# Side-chain substitutions in a minibinder against a DUF35 domain-containing protein

The target is a DUF35 domain-containing protein from Actinomycetota.

Target sequence: MPIPIVNYLALDPQPHLVAQQCTACKAKVFGRHNACPNCFALDFTEVDVPTTGVLKTFTIVHHDAKGVPVPYCAAVIDCGGMTVMGNIIGVDPDPEIITRGMEVQLKTYSLGNDAEGVEAIGFGFEPV

Starting binder: GRKEARSLIIYVDGEVSITVSVSKDGEYSISKKDYKKLMEFLSKVSEEEARDILLLISALIEQFYELINN

The predicted pose of the binder on its target:
């Protein structure tokens, strides 16, 4: 019943991200592509992305569009050699707590229900 | 985001504050002062870190653009 907010977030059997890998050049991308952005070949296979990763860099956002809760930490994470972007969750968005090189783990969370009771699921990365 | 808020304020690695102005038609700008600050910071980190930082900033600008147009 719950719906992932992005099509590359799979909830079963356990929450994880799914990349598309070009069969010719082996580049990995998220989301649907008509052709490989690296080599323009047309065929892809699905590849599961590791759910743990290493924090590469982060930014703490203090001012954003109206209605967006701030502050929050957006990050670039290395998940088994694939670059993944996501927010750091489960800790205060504080540079005294969040450091480059820390190990993080994919976590999902509820974004709430619509009027029909359909739950939307987002993801972020929590320090291990 | 349907409000015409135009400024994104971010602290790169918790150290360098920059303000990005984004218009609803997709143009963005950074003041010369903030650009210089960012370039100085990027010169002090590895090439890999610099690429990751720029990737993250670009993604945040695009996300912000989408939010101010919805």
């Amino acid at each position: 019943m719950p719906i992932p907010i992005v099509n590359y977030l799979a909830l079963d059997p356990q929450p994880h991200l799914v990349a598309q890998q070009c069969t010719a050049c082996k580049a990995k991308v998220f989301g649907r592509h008509n052709a490989c952005p690296n080599c323009f070949a047309l065929d892809f296979t699905e590849v599961d992305v590791p759910t743990t990763g290493v924090l590469k860099t982060f930014t703490i956002v203090h001012h954003d569009a109206k209605g967006v809760p701030v502050p929050y930490c957006a990050a670039v994470i290395d998940c088994g050699g694939m670059t993944v972007m996501g927010n750091i969750i489960g800790v205060d968005p504080d540079p005294e707590i969040i450091t480059r090189g820390m190990e993080v783990q994919l976590k999902t969370y509820s974004l709430g229900n619509d009027a029909e009771g359909v739950e939307a699921i987002g993801f972020g990365f929590e320090p291990v | 985001g349907r409000k015409e808020a135009r400024s994104l304020i971010i602290y790169v690695d918790g150290e360098v504050s920059i303000t990005v102005s984004v218009s609803k038609d997709g143009e963005y700008s950074i003041s010369k002062k903030d650009y210089k600050k960012l370039m100085e910071f990027l010169s002090k980190v590895s090439e890999e870190e610099a690429r990751d930082i720029l990737l993250l900033i670009s993604a945040l600008i695009e996300q912000f653009y989408e939010l101010i147009n919805n």

None of these binders was made or assayed, so every structure and every effect on binding is a computed prediction.

## Round 1: D13N

What happens when D13, in a binder loop, becomes an uncharged asparagine?

Prediction: D13N performs on a par with the reference in silico, the reference being the best design so far, here the starting binder. Aspartate hydrogen-bonds to the target's T57 and the backbone of F58, and forms a salt bridge with its R100. Asparagine keeps the hydrogen bonds but merely rests against R100, so this salt bridge seems dispensable. D13 stays.

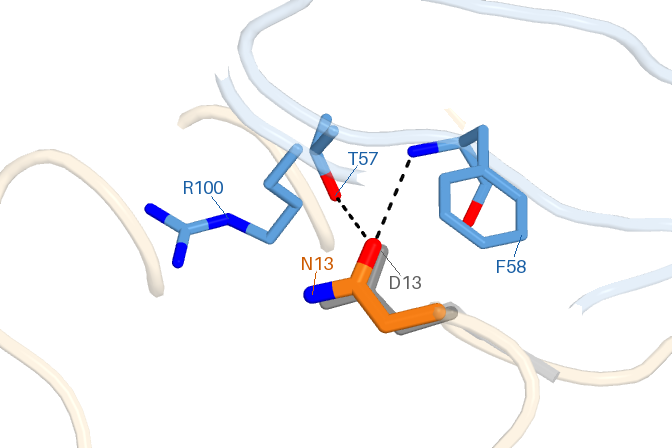
D13N with target T57, F58 and R100, showing the old side chain in gray, the new one in orange and the target's residues in blue. The close-ups each come from a single predicted structure, whose polar contacts are dashed; the discussion ignores those that don't recur across predictions.

## Round 2: S7Q

How does the binder's first strand respond to a longer polar side chain, with S7Q?

Prediction: In silico, the variant matches the reference. Serine and glutamine both hydrogen-bond to the target's H63 through their backbone. A bond made by the main chain needs no particular side chain, which probably explains the tie. The substitution is not kept.

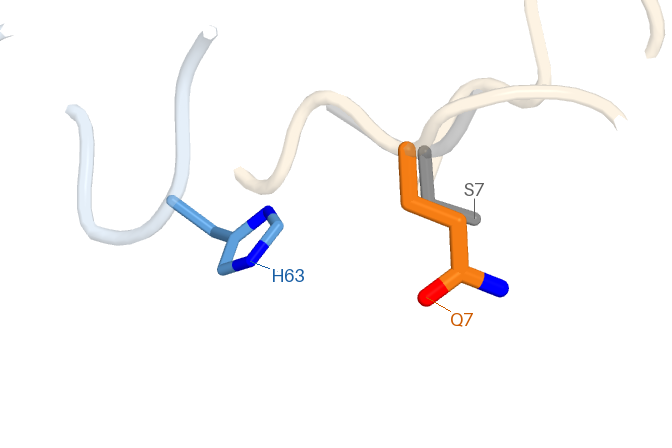
S7Q beside target H63.

## Round 3: A5V

What does A5V, which adds a branched hydrophobic group to a binder loop, do to the design?

Prediction: The design holds level in silico. Neither alanine nor valine makes a lasting contact with the target, so the extra carbons appear to have nothing on that surface to cover. The reference keeps A5.

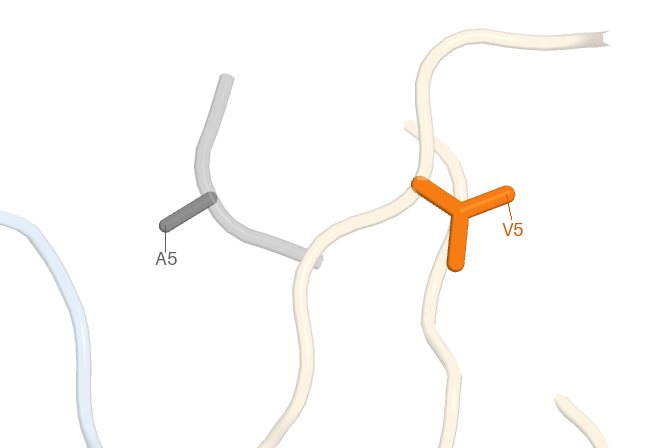
A5V, with the old binder laid onto the new pose and no target residue near enough to draw.

## Round 4: L8H

How does the design fare with histidine in place of L8 on the binder's first strand?

Prediction: L8H underperforms the reference in silico. Leucine only grazes the target's V61, H63 and D64. The histidine variant has no reliably modelled pose, so its contacts cannot be read. A rigid, polar ring may fit poorly where a flexible hydrophobic chain sat, but that is conjecture. L8 is retained.

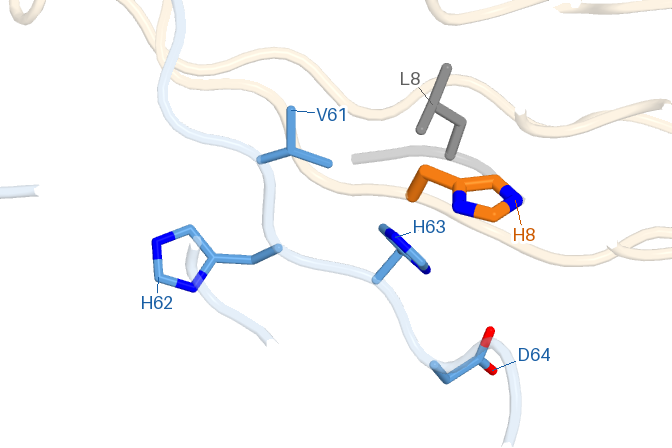
L8H with target V61, H62, H63 and D64.

## Round 5: F64Y

What follows from adding a hydroxyl to the ring of F64, in the binder's second helix?

Prediction: F64Y ties with the reference in silico. Both rings lie against the target's loop residues D64 and A65, and the hydroxyl finds no hydrogen-bond partner there. Elsewhere, binder I10 loses contact with target V61, and binder Y11 and D13 lose hydrogen bonds to target T59 and T57, respectively. Either ring seems adequate, and F64 stays.

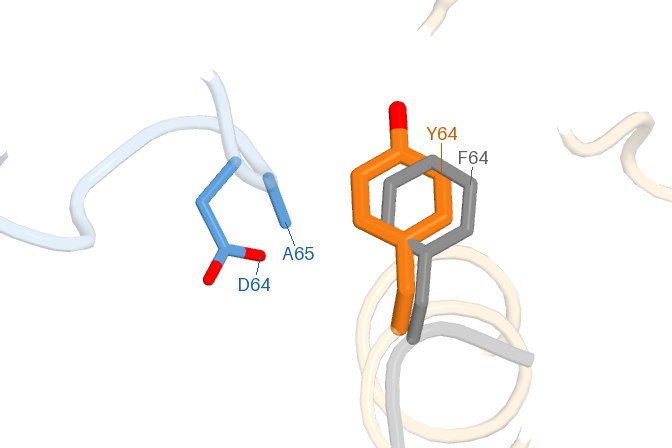
F64Y against target D64 and A65.

## Round 6: V12L

What is the effect of enlarging V12, on the binder's first strand, to leucine?

Prediction: The variant and the reference come out about even in silico. Valine brushes the target's F58 and T59, while leucine brushes only T59. Next door, binder D13 loses its hydrogen bonds to target T57 and F58. The contacts do not explain why those losses carry no evident cost. V12L is not carried forward.

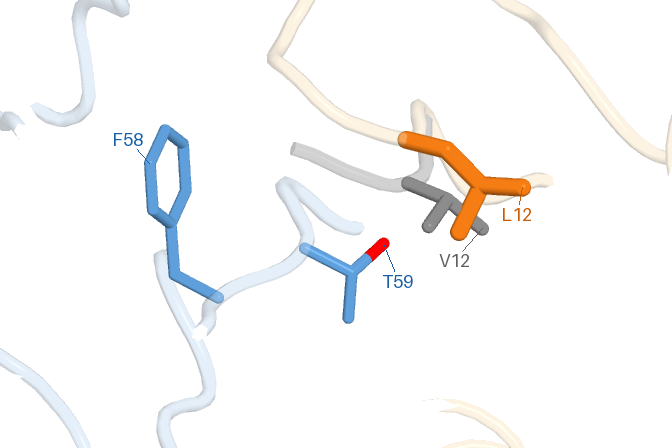
V12L near target F58 and T59.

## Round 7: L55Q

How does a polar amide compare with leucine at position 55 of the binder's second helix?

Prediction: L55Q leaves performance in silico essentially unchanged. Glutamine sits against the target's M85 as leucine does, though binder Y11 loses its backbone hydrogen bond to target T59. The methylene groups of glutamine may supply all the nonpolar surface this contact needs. The reference keeps leucine.

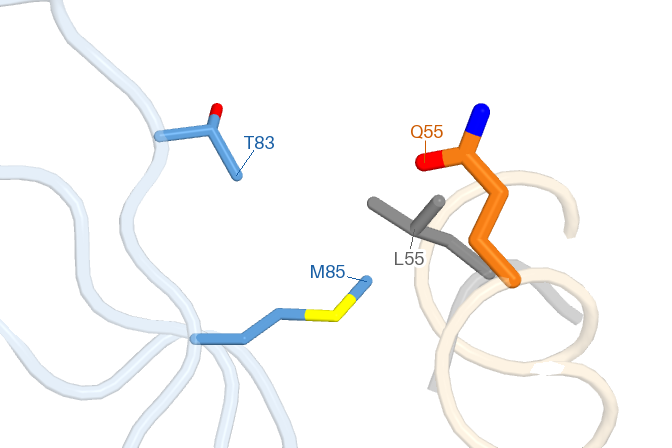
L55Q with target T83 and M85.

## Round 8: L8M

What happens when the binder's L8 becomes methionine?

Prediction: In silico, L8M is level with the reference. Methionine skims the same target residues as leucine, V61, H63 and D64, and also reaches Y72. Binder I10 shifts its packing from target V61 to T59, and binder Y11 loses its backbone bond to T59. Set beside L8H, this suggests that the position accommodates a flexible hydrophobic chain more readily than a polar ring. L8 stays.

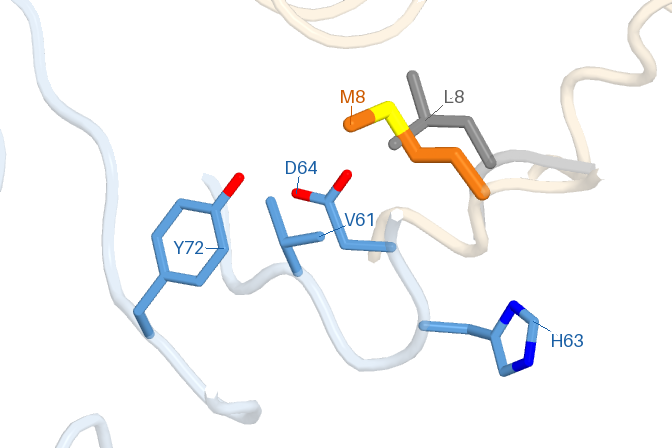
L8M with target V61, H63, D64 and Y72.

## Round 9: S7K

How does the design respond to a positive charge on the binder's first strand, with S7K?

Prediction: S7K neither outperforms nor underperforms the reference in silico. Lysine keeps the backbone hydrogen bond to the target's H63 and adds no salt bridge. Serine, glutamine and lysine now give similar results, which supports the idea that this position works through its main chain. S7 remains.

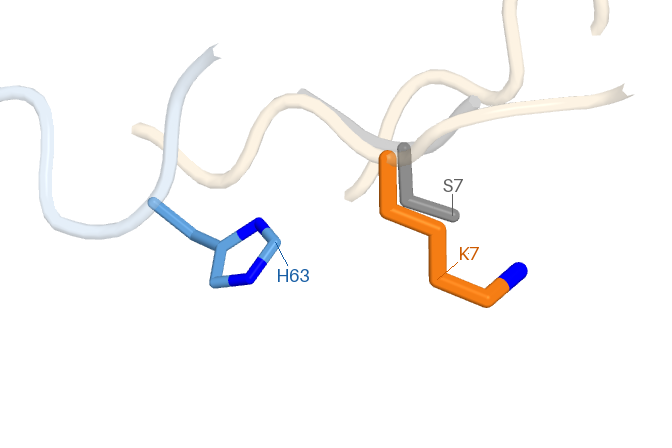
S7K beside target H63.

## Round 10: Y11Q

What comes of exchanging the aromatic Y11, on the binder's first strand, for glutamine?

Prediction: Y11Q outperforms the reference in silico by a wide margin. Tyrosine leans on the target's H62, pairs backbone to backbone with I60, and makes a further backbone hydrogen bond to T59. Glutamine keeps the I60 pairing, drops the T59 bond and hydrogen-bonds to H62. Binder L8 also settles against target D64.

Histidine can donate or accept a hydrogen bond, and so can a glutamine amide. A slim, flexible polar partner therefore plausibly suits H62 better than a bulky ring does. The Y11Q design becomes the reference.

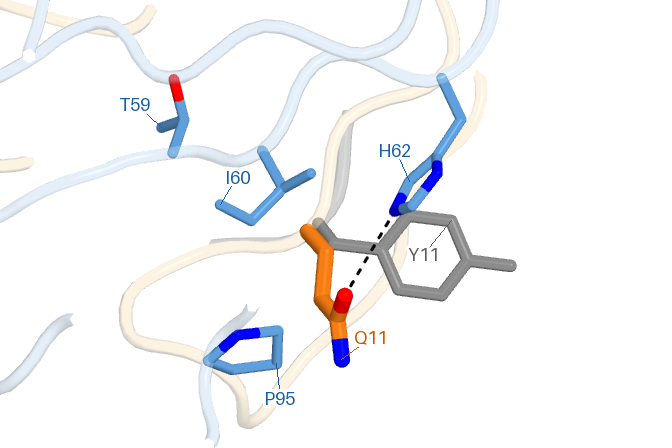
Y11Q with target T59, I60, H62 and P95.

## Round 11: I53Y

With Q11 in place, what does tyrosine do at position 53 of the binder's second helix?

Prediction: I53Y performs much like the reference in silico. Isoleucine and tyrosine both pack against the target's T57. Binder D52 gains contact with T57 and binder L60 with target Y72. Meanwhile, binder D13 loses its side-chain hydrogen bonds to target T57 and F58, and binder E49 stops packing against target R100. The gains and losses may cancel, and I53 stays.

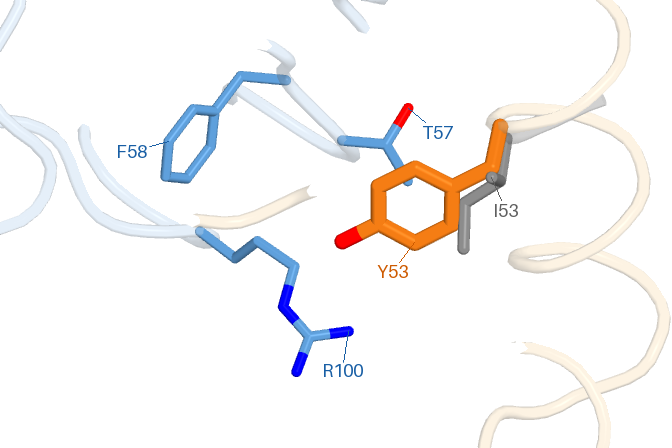
I53Y with target T57, F58 and R100.

## Round 12: V45K

What happens when V45, in a binder loop, becomes lysine?

Prediction: The lysine variant outperforms the reference in silico. Valine has no persistent contact with the target. Lysine brings its positive charge near the target's R100, also positive, and binder E49 loses packing against that arginine, though their salt bridge remains.

These contacts do not account for the gain, since like charges should repel. Lysine might help the binder's own structure, perhaps through nearby glutamates, but this is speculation. V45K is kept, so the reference now carries Y11Q/V45K.

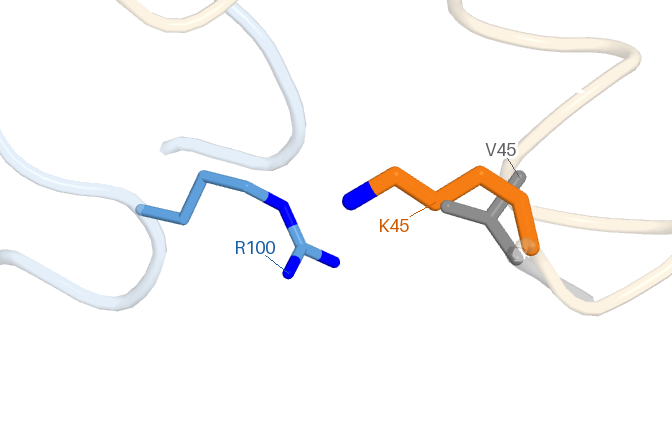
V45K near target R100.

## Round 13: E49K

How does the design fare when E49K reverses a charge in the binder's second helix?

Prediction: E49K underperforms the reference heavily in silico. Glutamate forms a salt bridge with the target's R100, whereas lysine places a like charge beside it. Binder D13 also loses its packing against R100. Trading attraction for repulsion is the likely cause, possibly aggravated by the binder's K45 near the same arginine. E49 is retained.

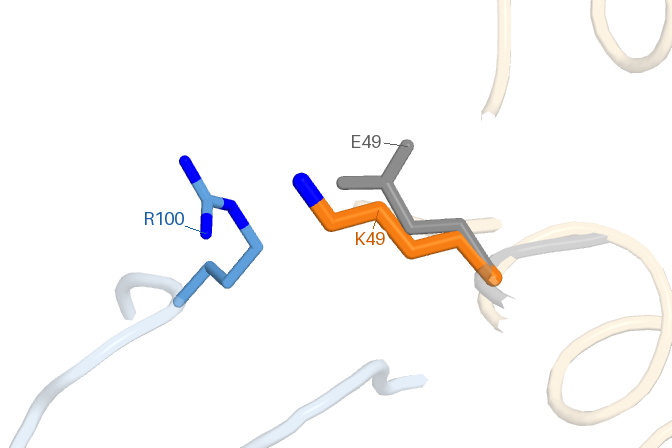
E49K beside target R100.

## Round 14: E49I

What does a hydrophobic side chain do at the same binder position, with E49I?

Prediction: In silico, E49I underperforms the reference. Isoleucine packs against the target's R100 but cannot form the salt bridge. Binder Q11 gains packing on target I60, while binder I10 loses contact with target V61, and binder D13 loses packing on target T57 and a hydrogen bond to F58. Nonpolar contact with the arginine seems a poor substitute for charge pairing. E49 stays.

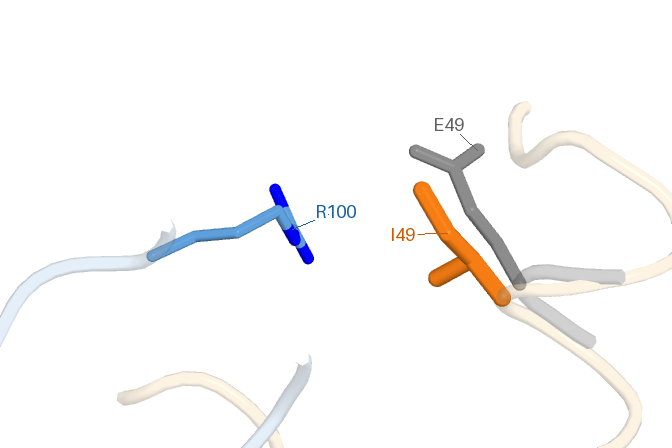
E49I against target R100.

## Round 15: V12L

How does V12L, on the binder's first strand, behave in the Y11Q/V45K background?

Prediction: Here V12L underperforms the reference in silico. Both side chains only graze the target's F58 and T59. Binder Q11 gains packing on target I60, but binder I10 loses target V61, and binder D13 loses both its hydrogen bond and its packing with target T57.

Leucine may unsettle its neighbours, although D13 also lost bonds in round 6 without a penalty, so the contacts leave the difference unexplained. A substitution that is neutral in one background need not be neutral in another. V12 remains.

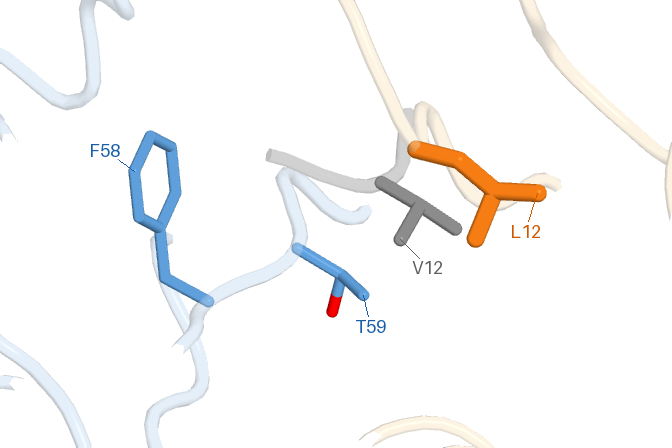
V12L with target F58 and T59.

## Round 16: K45S

What results from replacing the binder's loop residue K45 with a small, uncharged serine?

Prediction: Serine underperforms lysine in silico. It removes the like charge near the target's R100 and makes no steady target contact of its own. Again the interface offers no explanation. Since lysine beats both valine and serine, its advantage probably involves its length or charge, beyond simply being polar. K45 stays.

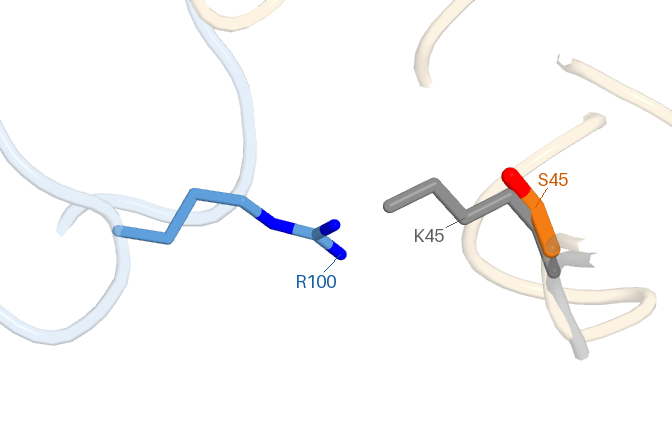
K45S near target R100.

## Round 17: E49W

How does tryptophan compare with E49 in the binder's second helix?

Prediction: E49W underperforms the reference in silico. In place of the salt bridge, tryptophan packs against the target's R100 and hydrogen-bonds to its T57. Binder Q11 gains packing on target I60, but binder D13 loses its hold on T57 and binder I10 its contact with target V61. All three replacements at position 49 remove the negative charge and fall behind, which points to the salt bridge as the valuable feature. E49 is kept.

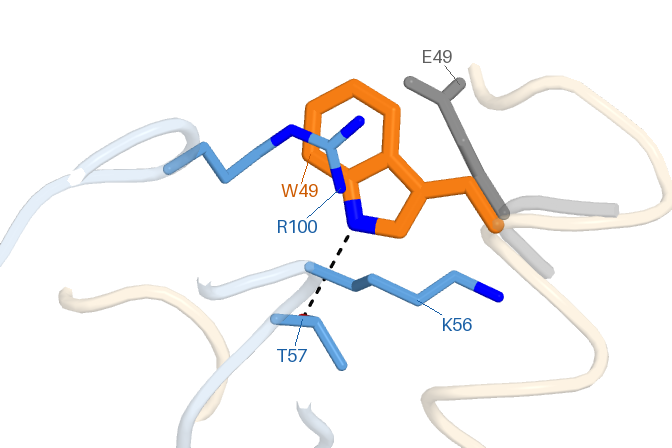
E49W with target K56, T57 and R100.

## The resulting design and what the target favors

The best design carries Y11Q/V45K. It far outperforms the starting binder in silico, and its interface is modelled with confidence.

Final binder: GRKEARSLIIQVDGEVSITVSVSKDGEYSISKKDYKKLMEFLSKKSEEEARDILLLISALIEQFYELINN

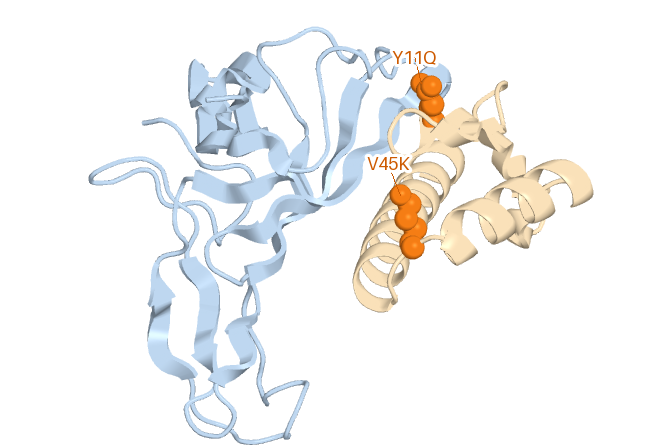
The whole final complex, with the target in pale blue, the binder in pale orange and the side chains that differ from the start as orange spheres.

The predictions favor a binder strand that pairs with the target's strand, with binder I9, Q11 and D13 making backbone hydrogen bonds to target H62 and H63, I60, and F58, respectively. Along this strand, the clearest preference is for glutamine over tyrosine at binder position 11, where it hydrogen-bonds to target H62.

The binder's second helix supplies the hydrophobic face. Its L56 and L60 together cover target T57, F58, T59, V61 and A74 to V76. Its L55 and A59 meet target M85, and its F64 and L67 meet the target loop at A65. Of these positions, only 55 and 64 were varied, so the case for the others rests on modelled contacts alone.

Near target R100, the predictions favor glutamate at binder position 49, while the charge at binder position 13 appeared optional in the starting design. They also favor lysine at binder position 45, for reasons the contacts do not reveal. Binder positions 5, 7, 53, 55 and 64 tolerate the substitutions tried without a clear gain.

The predictions argue against isoleucine, tryptophan and especially lysine at binder position 49, against histidine at position 8, and, once Q11 and K45 are present, against leucine at position 12.